Scientist: What surface does this 88-residue minibinder cover on its target, a flavin reductase from Coriobacteriales?

The target sequence is: MDPTVMFKHSYGLYIVSSKDEEGAAACLVNTVTQVTAEPIQVVVSVNKDNVTCGRIAASGHFAVTVLDESADMPFIGRFGFRSSADIDKFEGLSCATDEFGDVYTTDHCCGMCACAVRQTVDAGTHLVFLGEVVETRDLGDGAPMTYSYYHTTLKGKTPPKAASYVAE

The starting binder is: SRIERELREAAARAEEIRQYLDEGDKKLADKSIAVLKKAGGMTVKELEKEVKKAKKLAGRAVRRMPIGAMFVFHDVWDTLKEALKAAQ

Predicted starting complex, target first:
Amino acid sequence: MDPTVMFKHSYGLYIVSSKDEEGAAACLVNTVTQVTAEPIQVVVSVNKDNVTCGRIAASGHFAVTVLDESADMPFIGRFGFRSSADIDKFEGLSCATDEFGDVYTTDHCCGMCACAVRQTVDAGTHLVFLGEVVETRDLGDGAPMTYSYYHTTLKGKTPPKAASYVAE
Amino acid sequence: SRIERELREAAARAEEIRQYLDEGDKKLADKSIAVLKKAGGMTVKELEKEVKKAKKLAGRAVRRMPIGAMFVFHDVWDTLKEALKAAQ
Repeated sequence: MDPTVMFKHSYGLYIVSSKDEEGAAACLVNTVTQVTAEPIQVVVSVNKDNVTCGRIAASGHFAVTVLDESADMPFIGRFGFRSSADIDKFEGLSCATDEFGDVYTTDHCCGMCACAVRQTVDAGTHLVFLGEVVETRDLGDGAPMTYSYYHTTLKGKTPPKAASYVAE
Repeated sequence: SRIERELREAAARAEEIRQYLDEGDKKLADKSIAVLKKAGGMTVKELEKEVKKAKKLAGRAVRRMPIGAMFVFHDVWDTLKEALKAAQ
């Protein structure tokens, strides 16, 4: 089996956030997909090791924002590479709160969905949450960020910072 | 050359993301960075071997779905494939 075939899928980039009685958490995922239209429902898959997974499971709700192409590597790294328990990921960002009380940033995002969990599937390493979309917000006209855009276009625009390289 | 510049840039991107990875992926990223820095002097056979290793690391990353590791190891694999094409 060749798992690198999975890089050929089309992935958006999304921030998923949730707050329970122990606090808020957020992470970057590529696993959000609309699955029904009436009602509007999405699925999201979150690694069980991520603090955000536990927050969604406990609260029964989550917010999703769609990254746009203005997002840079520091922003993506803030949400994609570290646990929320380690840092306050929302520090210094423009933020709002949805009707469930979940916090989301409006920076570098073009849309938002507030979701009520309707079903949870235990997929082994991940929980898959089926969420009914109960609130949406248009955050702007930025083009939605994709994994493919990052891999083929955005990395070519990020100048190298490593001082160890010498021009030929 | 264009490929030597691409190898340097890929190593720089990997070094930037490395600090955010868990310890296991950080160690693998360090090995990948070292390979990228040496790739310009490798033979076709050496590059073929490194492309196979990089593909395996990228496959491991996508199975775990941590986006940082996906970015690094997918980038390393693609860059080494381009270095191999340039050497052929």

Colleague: It covers a largely hydrophobic patch with polar edges. Binder helix 3 lies against the target's Pro3, Thr4, Met6 and Phe7. Helix 4 reaches the target's Leu28, Tyr147, Tyr150 and His151, while helix 1 runs past its Met73, Phe81 and Pro160. All the structures and outcomes here are computed, not measured. Each variant is compared with the parent, the best design so far.

Scientist: Take binder glutamate 9 to alanine, arginine 63 to tyrosine and methionine 70 to leucine. In the parent, Glu9 touches target Pro160 and Arg63 touches target Pro3. Met70 lies against target Phe7 and Tyr147, with a backbone hydrogen bond to the latter.

Colleague: The modelled interaction gets weaker. Tyr63 and Leu70 keep those packing partners, and binder Ile67 gains target Gly80 and Phe81, but the hydrogen bond goes and Ala9 only grazes the target. Branched leucine may fit less well than flexible methionine, though no substitution is isolated.

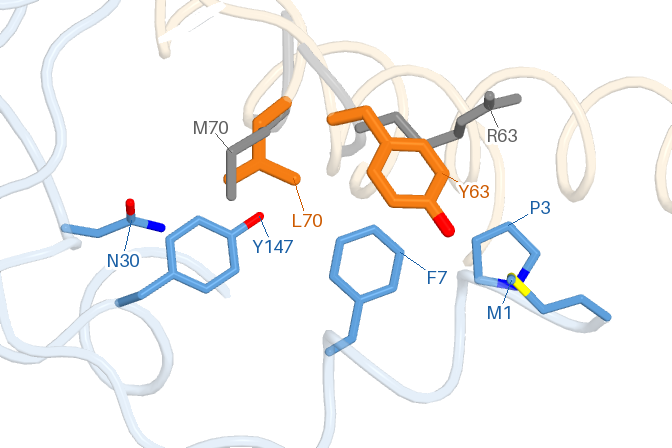
Methionine 70 to leucine and arginine 63 to tyrosine near target Pro3, Phe7 and Tyr147, with old side chains gray, new ones orange and target residues blue. Throughout, dashed lines are the polar contacts of just the one model drawn; a bond that most other predictions lack is treated as absent in the text.

Scientist: What about binder arginine 8 to glutamate, lysine 55 to arginine and glycine 59 to leucine? Arg8 brushes the target's tail, Lys55 forms a salt bridge with target Asp2 and touches Thr4, and Gly59 skims target Pro3 and Thr4.

Colleague: This variant has a weaker modelled interaction, and its placement is too uncertain to describe contacts. Leucine might crowd a spot where glycine allows close approach.

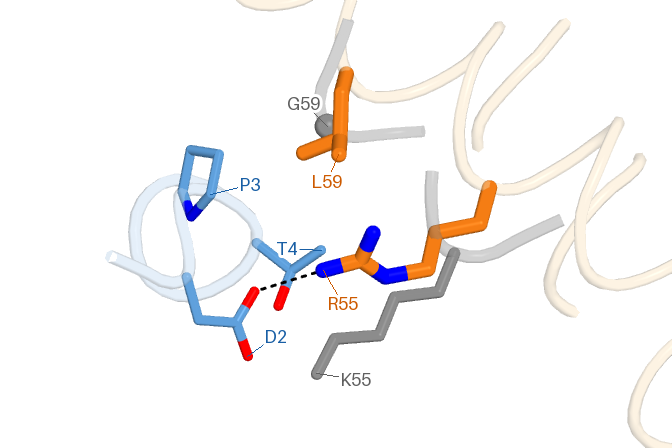
Lysine 55 to arginine and glycine 59 to leucine, with target Asp2, Pro3 and Thr4.

Scientist: And binder serine 1 to asparagine, glutamate 9 to isoleucine and phenylalanine 71 to tyrosine? Ser1 has no stable contact, Glu9 meets target Pro160, and Phe71 nestles among target Met73, Ile76, Tyr147 and Tyr150.

Colleague: The modelled interaction weakens. Asn1 stays free, Ile9 keeps Pro160 and binder Ile67 gains target Phe81, but Tyr71 retains only Tyr150. Burying a hydroxyl without a partner is costly, so this pocket may prefer a plain ring.

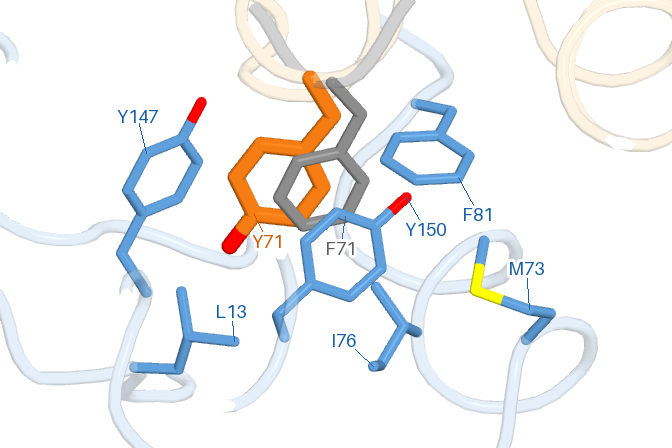
Phenylalanine 71 to tyrosine, with target Met73, Ile76, Tyr147 and Tyr150.

Scientist: Suppose binder leucine 36 goes to tyrosine and alanine 58 to histidine. Leu36 has no lasting target contact, and Ala58 sits against target Phe7.

Colleague: Then the modelled interaction gets much weaker, and no reliable binding arrangement emerges. Histidine may be too bulky beside Phe7, or Tyr36 may disturb the binder's fold.

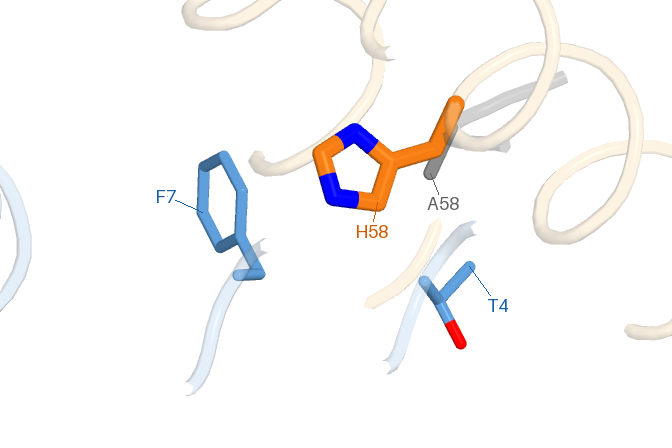
Alanine 58 to histidine, with target Thr4 and Phe7.

Scientist: How does binder arginine 63 to methionine fare alone? The arginine rests on target Pro3.

Colleague: The modelled interaction is about the same, so the parent stays. Met63 makes no persistent contact, which suggests that this touch on Pro3 contributes little.

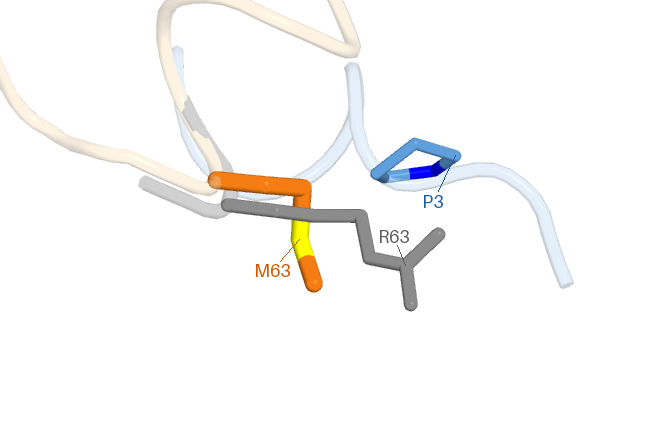
Arginine 63 to methionine, with target Pro3.

Scientist: And binder arginine 64 to glycine? Arg64 just brushes target Asn47 and His126.

Colleague: There is little change in the modelled interaction, and the substitution is not kept. Gly64 has no steady partner, and binder Met70 loses its backbone hydrogen bond to target Tyr147. Neither that bond nor the arginine seems essential.

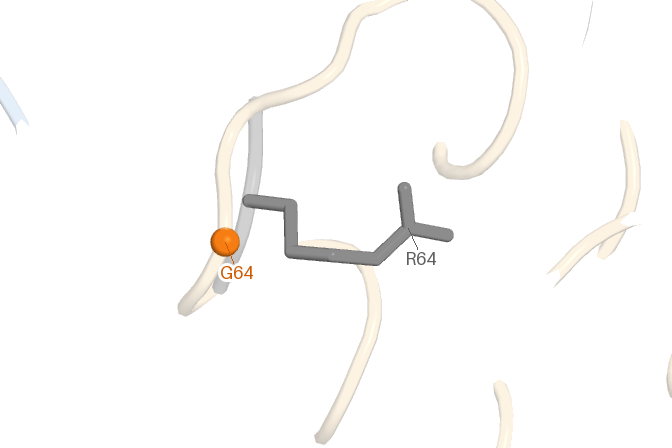
Arginine 64 to glycine, with no target residue close enough to draw.

Scientist: Consider binder glutamate 15 to aspartate with methionine 65 to glutamine. Glu15 touches target Ala162, and Met65 lies on target Thr31 and His126.

Colleague: The modelled interaction gets stronger, making this the new parent. Asp15 loses its contact, Gln65 only grazes target Asn30, Thr31 and His126, and binder Arg13 gains target Met73. An amide may suit those polar neighbours, but the contacts don't clearly explain the gain.

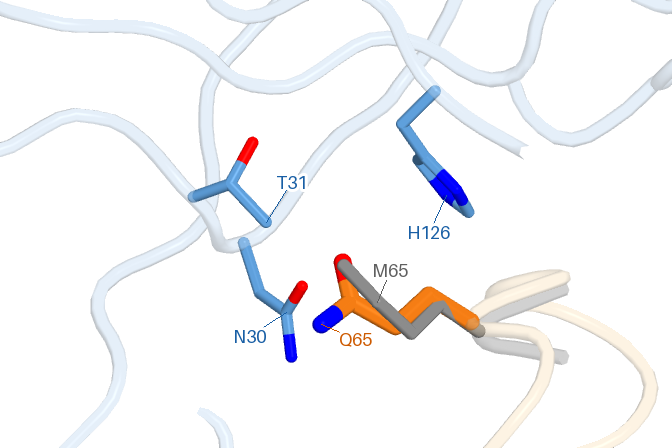
Methionine 65 to glutamine, with target Asn30, Thr31 and His126.

Scientist: What of binder aspartate 22 to glutamate and valine 62 to alanine? Asp22 has no regular partner, while Val62 fits against target Pro3, Met6 and Phe7.

Colleague: That gives a weaker modelled interaction. Glu22 stays unengaged, Ala62 reaches only Phe7, and binder Arg13 leaves target Met73. Binder Glu16 gains target Lys161, and Gln65 gains a backbone hydrogen bond with target Asn47. These probably cannot make up for the hydrophobic space that valine fills.

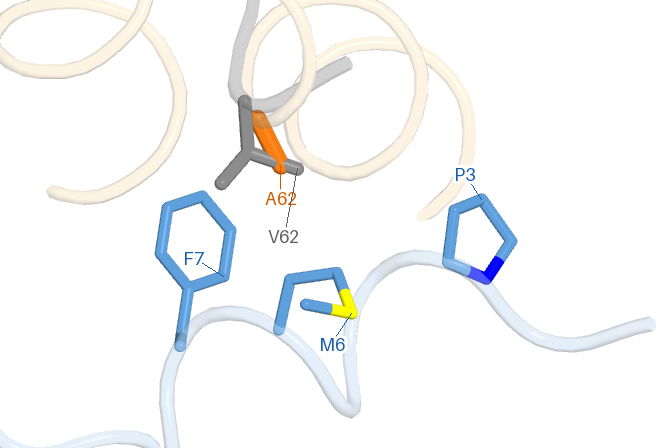
Valine 62 to alanine, with target Pro3, Met6 and Phe7.

Scientist: What happens with binder glycine 68 to isoleucine? This helix 4 glycine has no stable target contact.

Colleague: The modelled interaction gets much stronger, and this becomes the parent. Ile68 packs against target Phe81. Binder Ala69, Met70 and Phe71 gain target Phe7, Tyr11 and Met73 respectively, although Phe71 loses Tyr147 and binder Arg13 loses Met73. This substitution stands alone, so it earns the credit. It likely fills an empty hydrophobic space, and replacing glycine may also steady the helix.

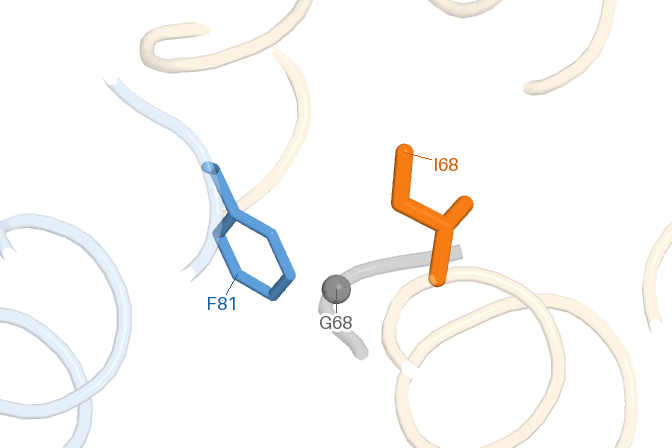
Glycine 68 to isoleucine, with target Phe81.

Scientist: Now take binder aspartate 22 to glutamate with leucine 28 to lysine. Neither parent residue consistently touches the target.

Colleague: The modelled interaction is much weaker. Neither new residue finds a partner, but the binder shifts, its Ile17 leaving target Phe81 and its Tyr20 leaving target Arg82. Binder Leu28 may support the fold in a way charged lysine cannot.

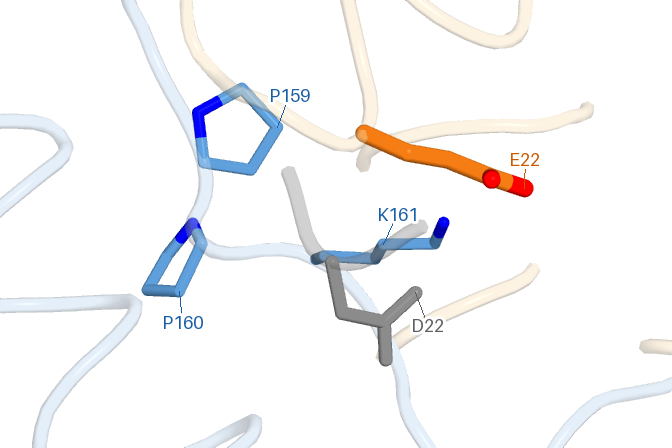
Aspartate 22 to glutamate, with the old binder laid onto the new pose and target Pro159, Pro160 and Lys161 drawn.

Scientist: And binder aspartate 22 to glutamate, glycine 41 to lysine and arginine 63 to methionine? Of the parent residues, only Arg63 has a steady contact, with target Pro3.

Colleague: Here the modelled interaction gets weaker. Glu22 and Lys41 remain free, Met63 keeps Pro3, and binder Met70 gains target Asn30, none of which explains the decline. Met63 alone was neutral earlier, so perhaps the binder needs glycine's backbone freedom at 41.

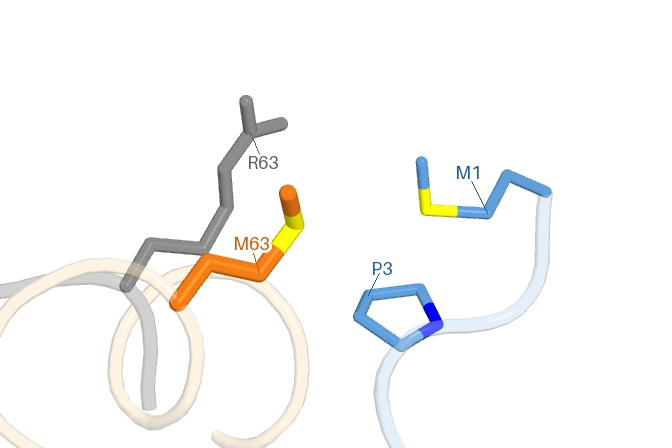
Arginine 63 to methionine, with target Met1 and Pro3.

Scientist: How about binder arginine 8 to tyrosine, glycine 59 to valine and arginine 63 to asparagine? Arg8 grazes target Glu168, Gly59 skims target Pro3 and Thr4, and Arg63 rests on Pro3.

Colleague: The modelled interaction weakens sharply. Tyr8 has no partner. Val59 now presses on Pro3, while Asn63 hardly reaches it and binder Val62 loses it. A side chain at 59 may wedge the helices apart. That fits the leucine variant too, although both also replace Arg8.

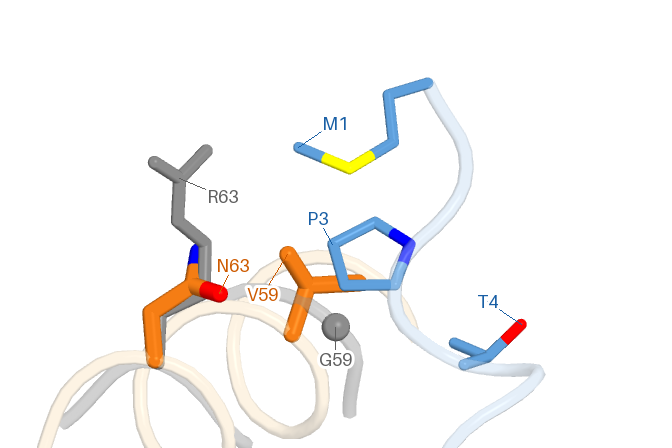
Glycine 59 to valine and arginine 63 to asparagine, with target Met1, Pro3 and Thr4.

Scientist: Take binder leucine 28 to phenylalanine, lysine 45 to glutamate and histidine 74 to glutamine. Only His74 engages the target, touching Phe7, Tyr147 and His151 and hydrogen bonding to Tyr147.

Colleague: A much weaker modelled interaction results. Phe28 and Glu45 stay unengaged. Gln74 hydrogen bonds to target Tyr147 and His151 but no longer packs against Tyr147, and binder Asp78 loses its hydrogen bond and packing with His151. The histidine ring may suit these aromatic surroundings better, though replacing binder Leu28 could also be responsible.

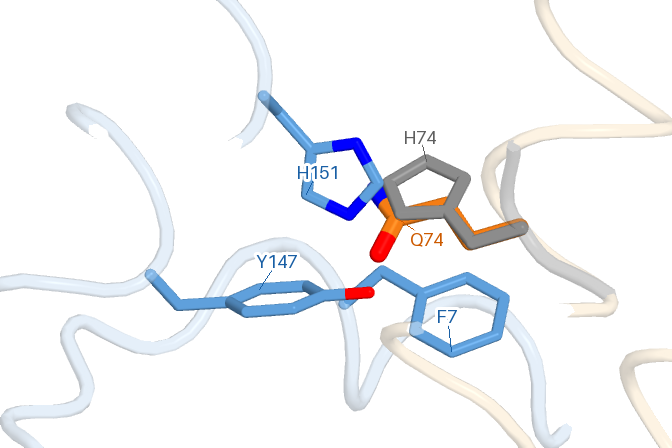
Histidine 74 to glutamine, with target Phe7, Tyr147 and His151.

Scientist: What about binder threonine 43 to serine, at a loop position with no lasting target contact?

Colleague: The modelled interaction is essentially unchanged, and the parent stands. Ser43 makes no contact either, and its hydroxyl can presumably play threonine's local role.

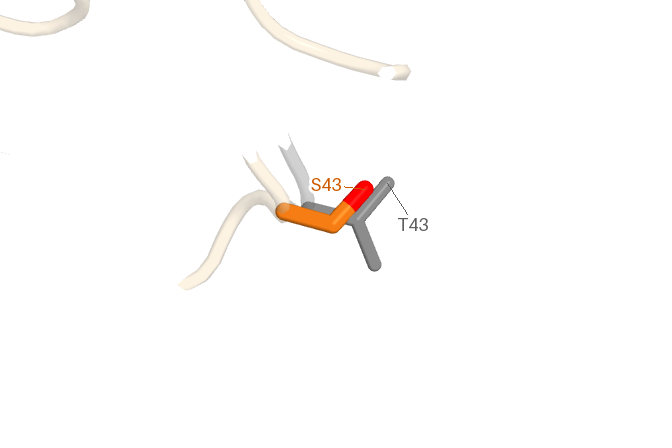
Threonine 43 to serine, with no target residue near enough to show.

Scientist: And binder alanine 11 to valine, aspartate 22 to glutamate and proline 66 to aspartate? None of these parent residues holds a target contact.

Colleague: The modelled interaction strengthens, and all three pass into the new parent. Val11 stays free, Glu22 hydrogen bonds to the backbone of target Arg82, and Asp66 grazes that arginine. The binder shifts: its Arg13 and Ile17 gain target Leu154, and its Tyr20 gains target Met73. Ile17 leaves target Phe81, Tyr20 leaves Arg82, and Arg13 no longer sits in a like-charge pairing with target Lys155. Acidic residues plausibly suit the Arg82 edge, but Glu22 also appears in variants with weaker predictions, so any benefit seems to depend on its companions.

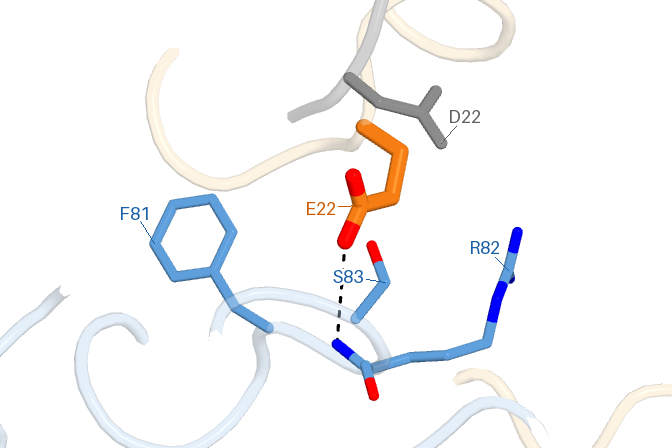
Aspartate 22 to glutamate, with target Phe81, Arg82 and Ser83.

Scientist: Consider binder leucine 21 to glutamine, arginine 64 to asparagine and isoleucine 67 to proline. Leu21 brushes target Phe81, Arg64 sits near the like charge of target Arg82, and Ile67 contacts target Leu13, Leu28, Val29 and Asn30.

Colleague: The modelled interaction stays about level, so none is kept. Gln21 still brushes Phe81, Asn64 grazes target His126, and Pro67 retains all but Val29. Binder Val62 and Met70 gain target Tyr11, and Ile68 gains target Leu28. Proline is often tolerated at the start of a helix, and small gains and losses may cancel.

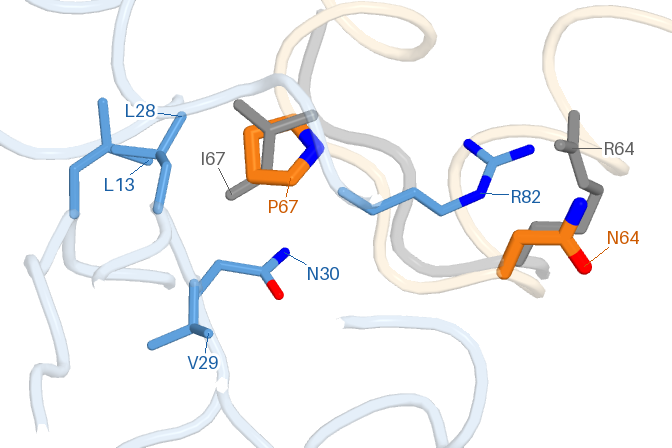
Isoleucine 67 to proline and arginine 64 to asparagine, with target Leu13, Leu28, Val29, Asn30 and Arg82.

Scientist: What about binder tyrosine 20 to aspartate and glutamate 22 to leucine? Tyr20 covers target Met73, Pro74 and Gly77, and Glu22 hydrogen bonds to the target's Arg82 backbone.

Colleague: The modelled interaction gets weaker. Asp20 retains only Gly77, Leu22 trades the hydrogen bond for contact with target Phe81, and binder Ile17 loses target Leu154. A small charged residue probably covers this nonpolar surface poorly, though the lost bond may matter too.

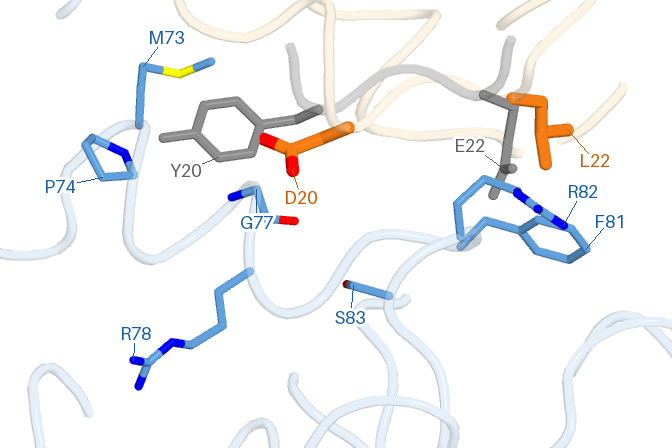
Tyrosine 20 to aspartate and glutamate 22 to leucine, with target Met73, Pro74, Gly77, Phe81 and Arg82.

Scientist: Which design comes out best overall?

Colleague: It is the one carrying binder Val11, Asp15, Glu22, Gln65, Asp66 and Ile68. Its interface is confidently predicted, and its modelled interaction is much stronger than the starting binder's.

Its sequence is: SRIERELREAVARADEIRQYLEEGDKKLADKSIAVLKKAGGMTVKELEKEVKKAKKLAGRAVRRQDIIAMFVFHDVWDTLKEALKAAQ

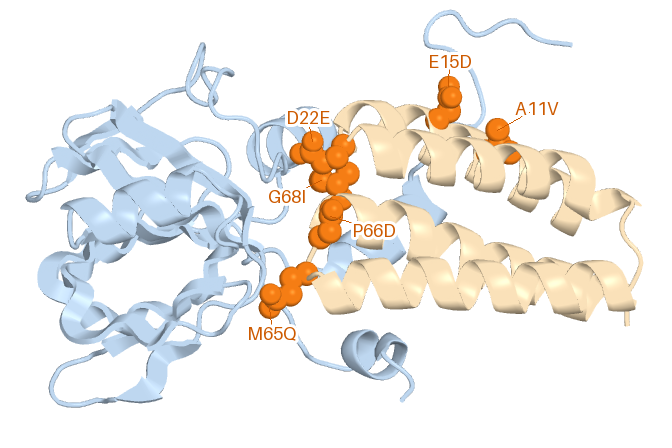
The whole final complex, with the target pale blue, the binder pale orange and side chains that differ from the start as orange spheres.

Scientist: So what does this target want from a binder?

Colleague: The predictions favor a hydrophobic core on binder helix 4. The clearest evidence is for isoleucine at 68, which ends up against target Ile76 and Gly80. Around it, they favor a compact nonpolar residue at 67, methionine at 70, phenylalanine at 71 near target Met73 and Tyr150, and histidine at 74 among target Phe7, Tyr147 and His151. Binder Ala58, Val62 and Trp77 cover target Phe7, while Ile17 and Tyr20 cover target Met73.

At the rim they favor polar partners: binder Lys55 with target Asp2, Asp78 with target His151 and Lys155, Gln65 with target His126, and Glu22 with the target's Arg82 backbone. Binder positions 43, 63 and 64 appear more forgiving.

The warnings come from combined substitutions, so they are less certain. The predictions argue against bulk at binder positions 58 and 59, a smaller side chain at 62, a hydroxyl on the ring at 71, losing the rings at 20 and 74, and replacing the binder's Leu28 or Gly41, which may support its fold.